# Designing a nanobody against thioredoxin-dependent peroxiredoxin

The target is thioredoxin-dependent peroxiredoxin: MPLKEGDKAPDFHSTSVDAGGERPVGLGDYAGKTLVLYFYPKDDTPGCTKEACSFRDMSGEFAAAGAAILGVSPDSAVSHGKFIGKYQLPFPLMADEDHAIATAYGVWKEKSMYGKTYMGVERTTFVIDGKGVIRRIFPKVKVEGHVAEVLKSIAEL

The starting nanobody, numbered sequentially rather than by an antibody scheme: QVQLQESGGGLVQPGGSLRLSCAASGFTFSNYWMYWVRQAPEKGLEWVSTISGGNGNTYYKDSVKGRFTVSRDNAKNTLYLQMNSLKPEDAAQYYCAALGAGGGGYDAYRGQGTQVTVSS

Every structure and effect on binding here is a computer prediction, not a measurement.

## Step 1: N55T+G102D

Q: The starting binder has no reliable placement on the target, so its Asn55 (CDR2) and Gly102 (CDR3) have no known partners. Could N55T+G102D give it a tighter hold?

A: No, the predicted hold is looser. The variant is not reliably placed either, so contacts cannot explain why.

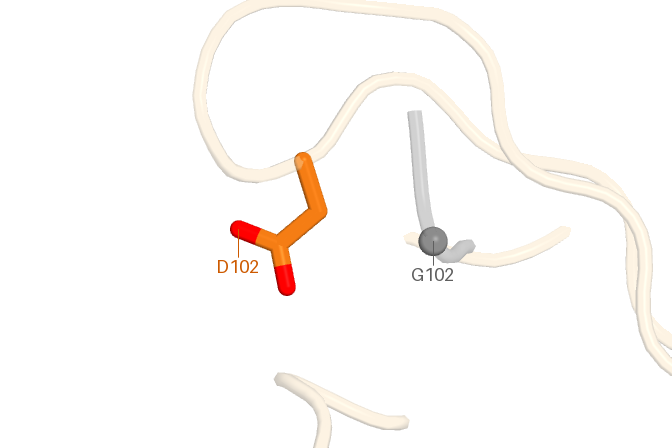
G102D, with the old binder overlaid on the new pose (old side chain gray, new orange); target residues, blue in close-ups, are too distant to appear. In every panel, a dashed line is a polar contact in that particular model; the text goes by what most predictions agree on, which may be fewer bonds.

## Step 2: F29I+G100T

Q: The binder's Phe29 (CDR1) and Gly100 (CDR3) also lack assignable contacts. Does F29I+G100T enhance binding?

A: No, it reduces predicted binding. An aromatic ring and a flexible glycine give way to branched side chains, but the docking remains too uncertain to interpret.

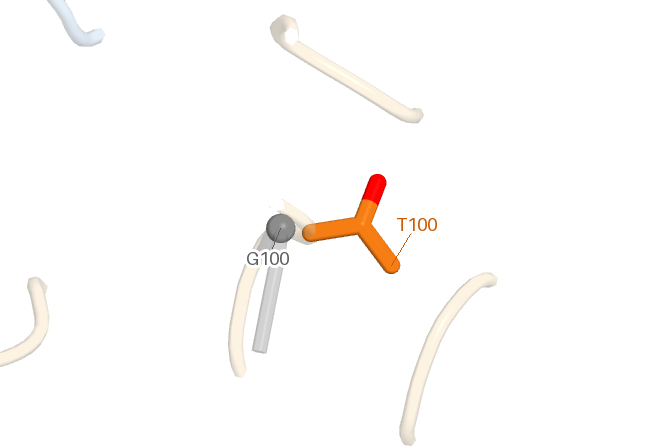
G100T, with the old binder overlaid on the new pose and no target residue nearby.

## Step 3: Y32L+G105I

Q: Does Y32L+G105I, putting aliphatic side chains in the binder's CDR1 and CDR3, weaken or strengthen the association?

A: It weakens the modelled association, again without a trustworthy interface to inspect.

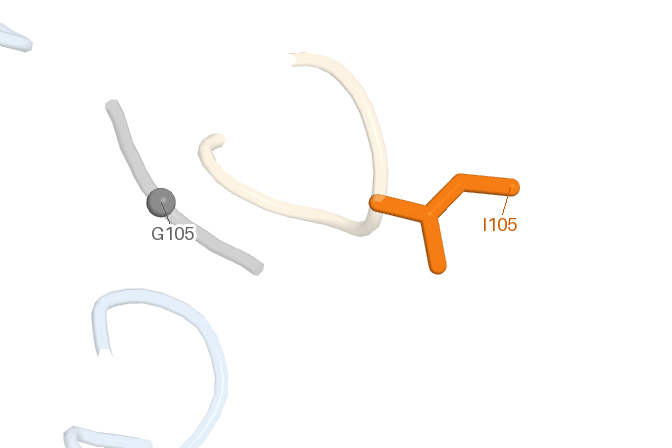
G105I, with the old binder overlaid on the new pose and no target residue within range.

## Step 4: S52G+G53R

Q: S52G+G53R removes a hydroxyl from the binder's CDR2 and adds a positive charge. True or false: this variant binds less tightly than the start.

A: True, as predicted, though its position on the target is unresolved. The starting sequence remains the working design.

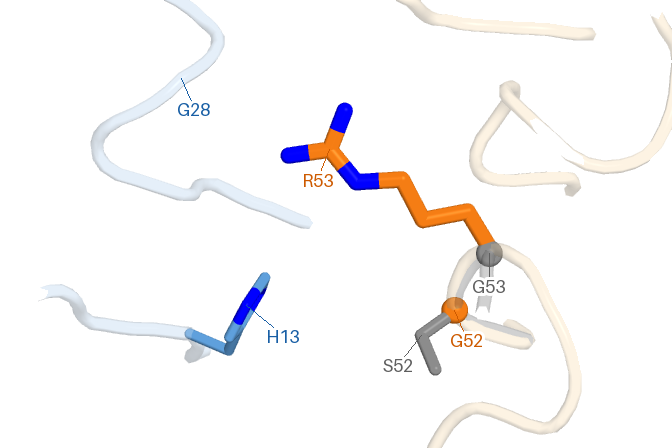
S52G+G53R near target His13 and Gly28, with the old binder overlaid on the new pose.

## Step 5: D107S+A108V

Q: The binder's Asp107 and Ala108, in CDR3, have no established partners. Is the effect of D107S+A108V on affinity positive, negative, or null?

A: The predicted effect is strongly positive, and this becomes the working design. The binder now docks convincingly: its Ser107 rests against target Lys33 and hydrogen-bonds to it, while its Val108 grazes target Ala63, Gly66 and Ala67. Shedding a charge and adding nonpolar surface may suit this largely nonpolar patch, though the two contributions cannot be separated.

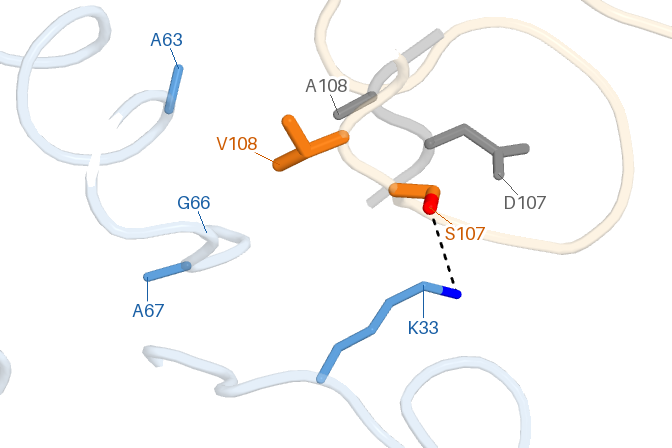
D107S+A108V with target Lys33, Ala63, Gly66 and Ala67.

## Step 6: G53P+S107D

Q: Binder Gly53 in CDR2 brushes target Gln88, and binder Ser107 bonds to target Lys33. Does G53P+S107D help or hurt?

A: It hurts predicted binding badly, and reliable docking is lost. Proline may distort CDR2, or aspartate may be costly to strip of water, even with a lysine nearby.

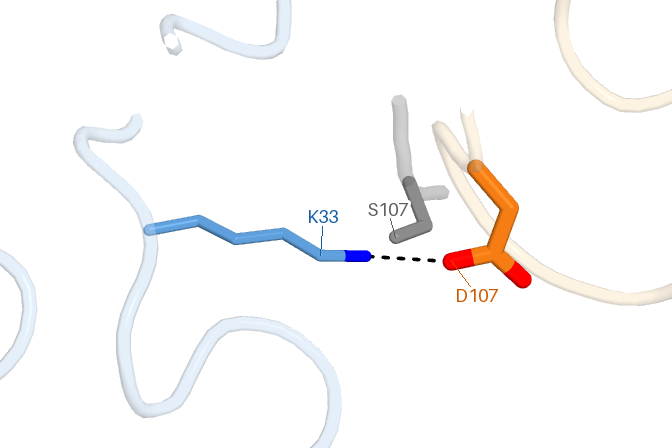
S107D with target Lys33.

## Step 7: G102E+G104R

Q: Gly102 and Gly104 in the binder's CDR3 both skim target Arg23. Could G102E+G104R tighten the hold?

A: No, the computed hold is looser. Both new side chains only graze target Arg23, with binder Arg104 also brushing target Asp29. Elsewhere, binder Tyr32 loses its hydrogen bond to target Asp18 and its packing against target Gly20. The charges seem to disturb the fit without earning salt bridges.

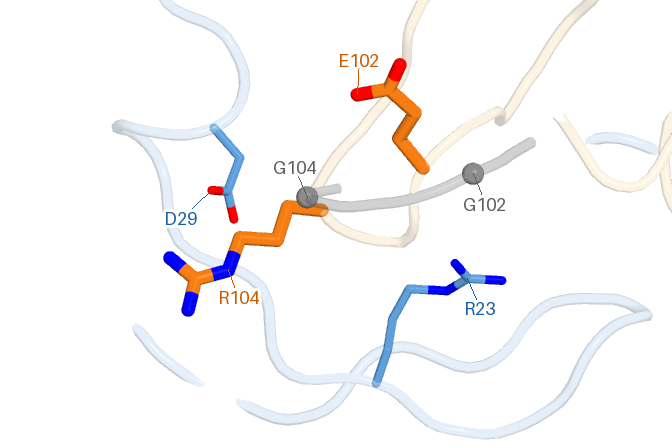
G102E+G104R with target Arg23 and Asp29.

## Step 8: S107T+V108A

Q: Binder Ser107 bonds to target Lys33, while binder Val108 lightly meets target Ala63, Gly66 and Ala67. Does S107T+V108A enhance binding?

A: No, predicted binding falls sharply, leaving no dependable placement. Alanine may be too small for the nonpolar patch, or threonine's extra methyl may crowd the loop.

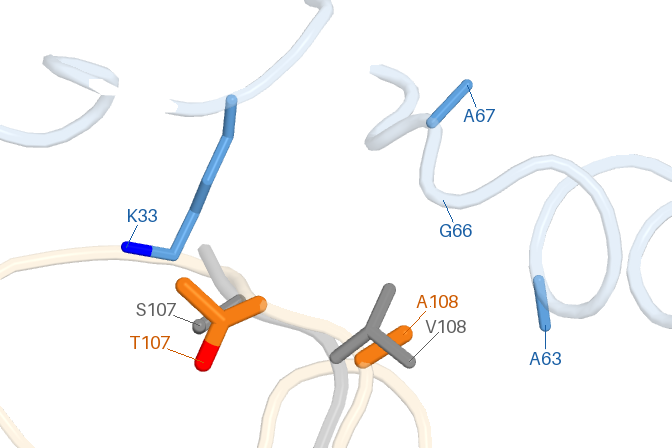
S107T+V108A with target Lys33, Ala63, Gly66 and Ala67.

## Step 9: G53R+V108H

Q: Binder Gly53 just reaches target Gln88, and binder Val108 the patch around target Ala63. Does G53R+V108H weaken or strengthen the association?

A: It greatly weakens the modelled association, and the docking becomes uncertain. Histidine may be too bulky and polar for that patch, although arginine in CDR2 could also be responsible.

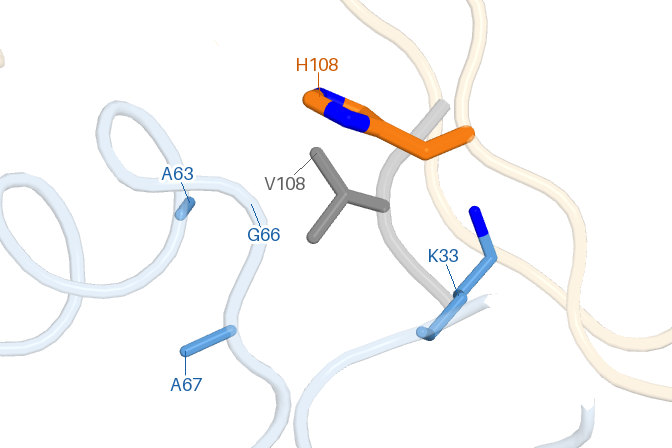
V108H with target Lys33, Ala63, Gly66 and Ala67.

## Step 10: Y32E+L99M

Q: Binder Tyr32 (CDR1) lies against target Asp18 and Gly20, hydrogen-bonding to the former and to the latter's backbone. Binder Leu99 (CDR3) rests on target Ser59. True or false: Y32E+L99M binds less tightly than the working design.

A: False; it is predicted to bind more tightly, and both mutations are kept. Binder Glu32 has no lasting contact, but binder Met99 meets target Ala63 and Ile69, and binder Val108 gains a backbone hydrogen bond to target Lys33. Flexible, unbranched methionine may fit this nonpolar surface well enough to outweigh the lost tyrosine contacts.

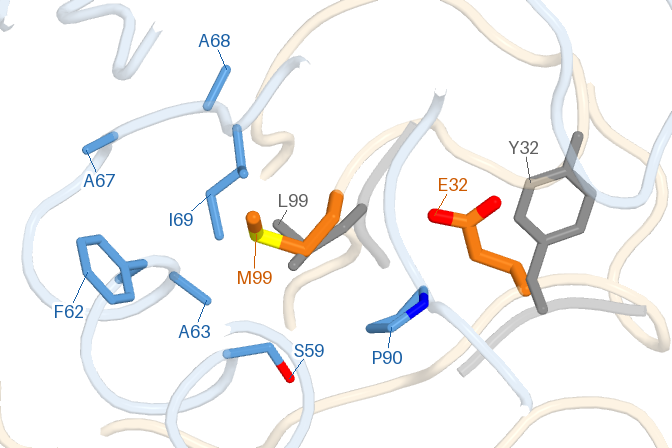
Y32E+L99M with target residues including Ser59, Phe62, Ala63 and Ile69.

## Step 11: N55G+N57I

Q: In the binder's CDR2, Asn55 hydrogen-bonds to target Gln88, while Asn57 has no consistent partner. Is the effect of N55G+N57I on affinity positive, negative, or null?

A: Positive in the prediction, so this becomes the working design. Binder Gly55 makes no stable contact, but binder Ile57 leans on target Gln88, and binder Tyr59 now packs against and hydrogen-bonds to target Asp57. Better CDR2 packing plausibly repays the loss of two hydrogen bonds, Asn55's and the one from binder Val108 to target Lys33.

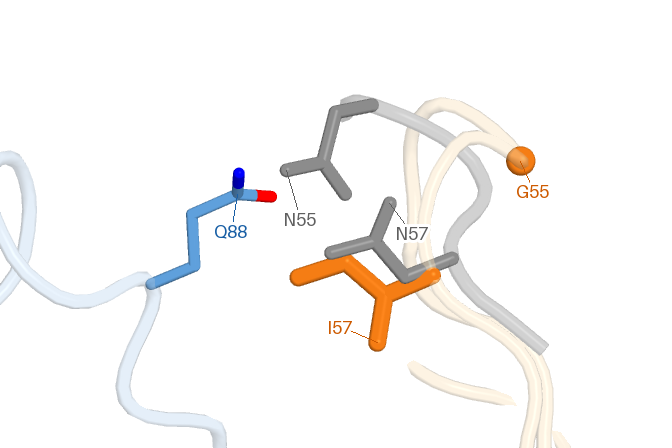
N55G+N57I with target Gln88, the old binder overlaid on the new pose.

## Step 12: G104N+Y106D

Q: In CDR3, binder Gly104 now has no regular partner. Binder Tyr106 hydrogen-bonds to target Ser16 and Arg23 and lies against the target's Arg23, Val25, Tyr30 and Pro92. Does G104N+Y106D help or hurt?

A: It hurts predicted binding severely, and no convincing complex forms. A negative charge may be unwelcome on this partly nonpolar surface near target Asp29, or the loop may need glycine's flexibility.

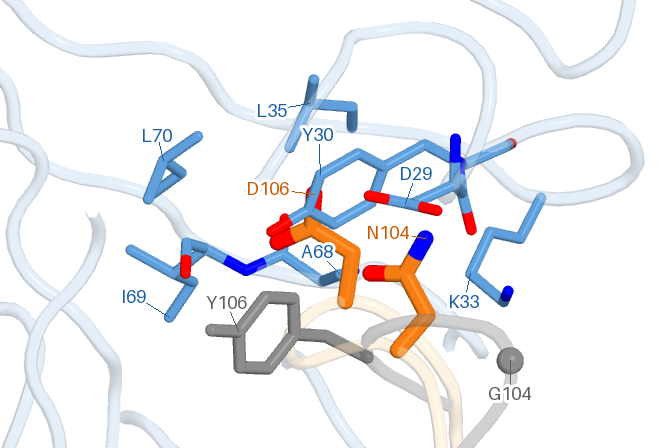
G104N+Y106D overlaid on the earlier pose, with target residues including Asp29, Tyr30 and Lys33.

## Step 13: Y35L+S52V

Q: Binder Tyr35 (CDR1) hydrogen-bonds to target Ser59 and covers the target's helical Ser59, Gly60 and Ala63. Binder Ser52 (CDR2) grazes target Gln88. Could Y35L+S52V give a tighter hold?

A: No, the expected hold is far looser, with no reliable docking. Leucine offers neither the flat ring nor the hydroxyl that probably suit this helix, though valine may share the blame.

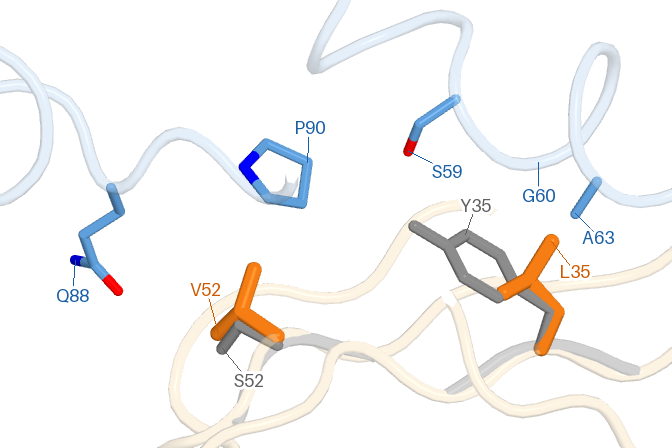
Y35L+S52V overlaid on the earlier pose, with target Ser59, Gly60, Ala63, Gln88 and Pro90.

## Step 14: Y106A+S107A

Q: Binder Tyr106 has its broad contacts, including hydrogen bonds to target Ser16 and Arg23, while binder Ser107 now only brushes target Lys33. Does Y106A+S107A enhance binding?

A: No, predicted binding is roughly unaltered, and the working design stays. Binder Ala106 sits against target Asp29 and Tyr30, and binder Ala107 has no persistent contact. The ring appears dispensable, suggesting that step 12 suffered from the added aspartate or asparagine rather than simply from losing tyrosine.

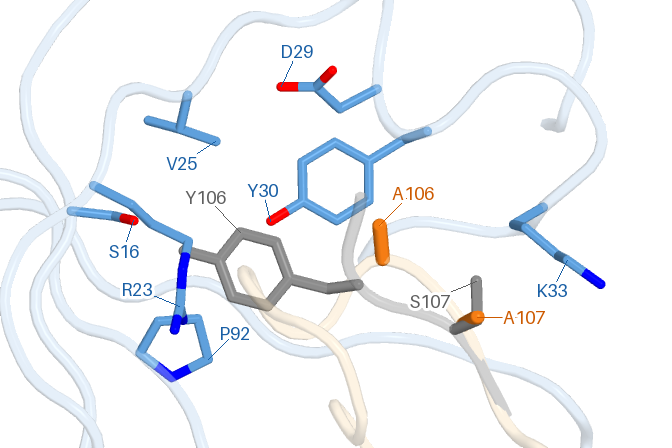
Y106A+S107A with target residues including Ser16, Arg23, Asp29, Tyr30 and Lys33.

## Step 15: Y35Q+M99I

Q: Binder Tyr35 bonds to target Ser59, and binder Met99 now presses on target Phe62 and Ala63. Does Y35Q+M99I weaken or strengthen the association?

A: It weakens the computed association greatly, leaving the placement unresolved. Glutamine lacks the ring and isoleucine branches close to the backbone, so either could spoil the fit against the helix.

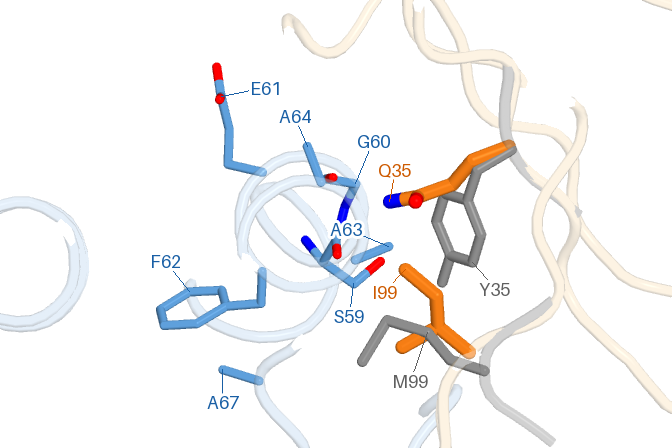
Y35Q+M99I overlaid on the earlier pose, with target Ser59 through Ala64 and Ala67.

## Step 16: G54K+M99L

Q: Binder Gly54 (CDR2) has no settled contact, while binder Met99 meets target Phe62 and Ala63. True or false: G54K+M99L binds less tightly than the working design.

A: True, it is predicted to bind less tightly and is set aside. Binder Leu99 contacts target Ser59 and Ala63, binder Lys54 finds no steady partner, and binder Tyr106 loses its bond to target Ser16. Methionine's longer reach may matter, as in step 10, although lysine's effect cannot be excluded.

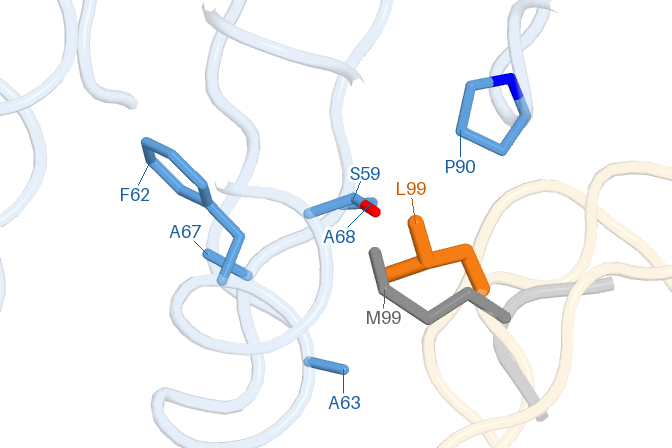
M99L with target residues including Ser59, Phe62 and Ala63.

## What this target wants from a binder

The best design comes from step 11 and carries Y32E+N55G+N57I+L99M+D107S+A108V. It has a confidently modelled interface and far better predicted binding than the start.

Its sequence: QVQLQESGGGLVQPGGSLRLSCAASGFTFSNEWMYWVRQAPEKGLEWVSTISGGGGITYYKDSVKGRFTVSRDNAKNTLYLQMNSLKPEDAAQYYCAAMGAGGGGYSVYRGQGTQVTVSS

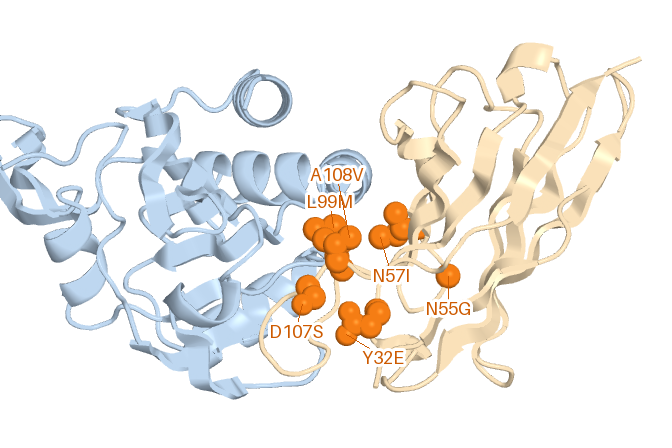
The whole final complex, with the target pale blue, the binder pale orange and side chains changed from the start as orange spheres.

The predictions favor a binder that covers the target's helical stretch from Arg56 to Ala64 with aromatic and nonpolar side chains. The binder's Tyr35, Met99 and Val108 converge on target Ala63. Its Trp33, Val37, Leu45, Trp47 and Tyr59 also contact this stretch, though none is tested by mutation.

On the binder, the favored choices are a hydrogen-bonding aromatic at 35, flexible methionine at 99, compact nonpolar valine at 108, and isoleucine at 57, paired with Gly55, to meet target Gln88. Position 107 appears to prefer a small neutral residue, while Tyr106 tolerates alanine despite its many contacts.

The predictions disfavor variants that replace binder Tyr35, put aspartate at 106 or 107, swap Val108 for alanine or histidine, or enlarge the loop glycines at 53, 54, 102 and 104. Because every step changes two residues, each single-position preference remains an inference.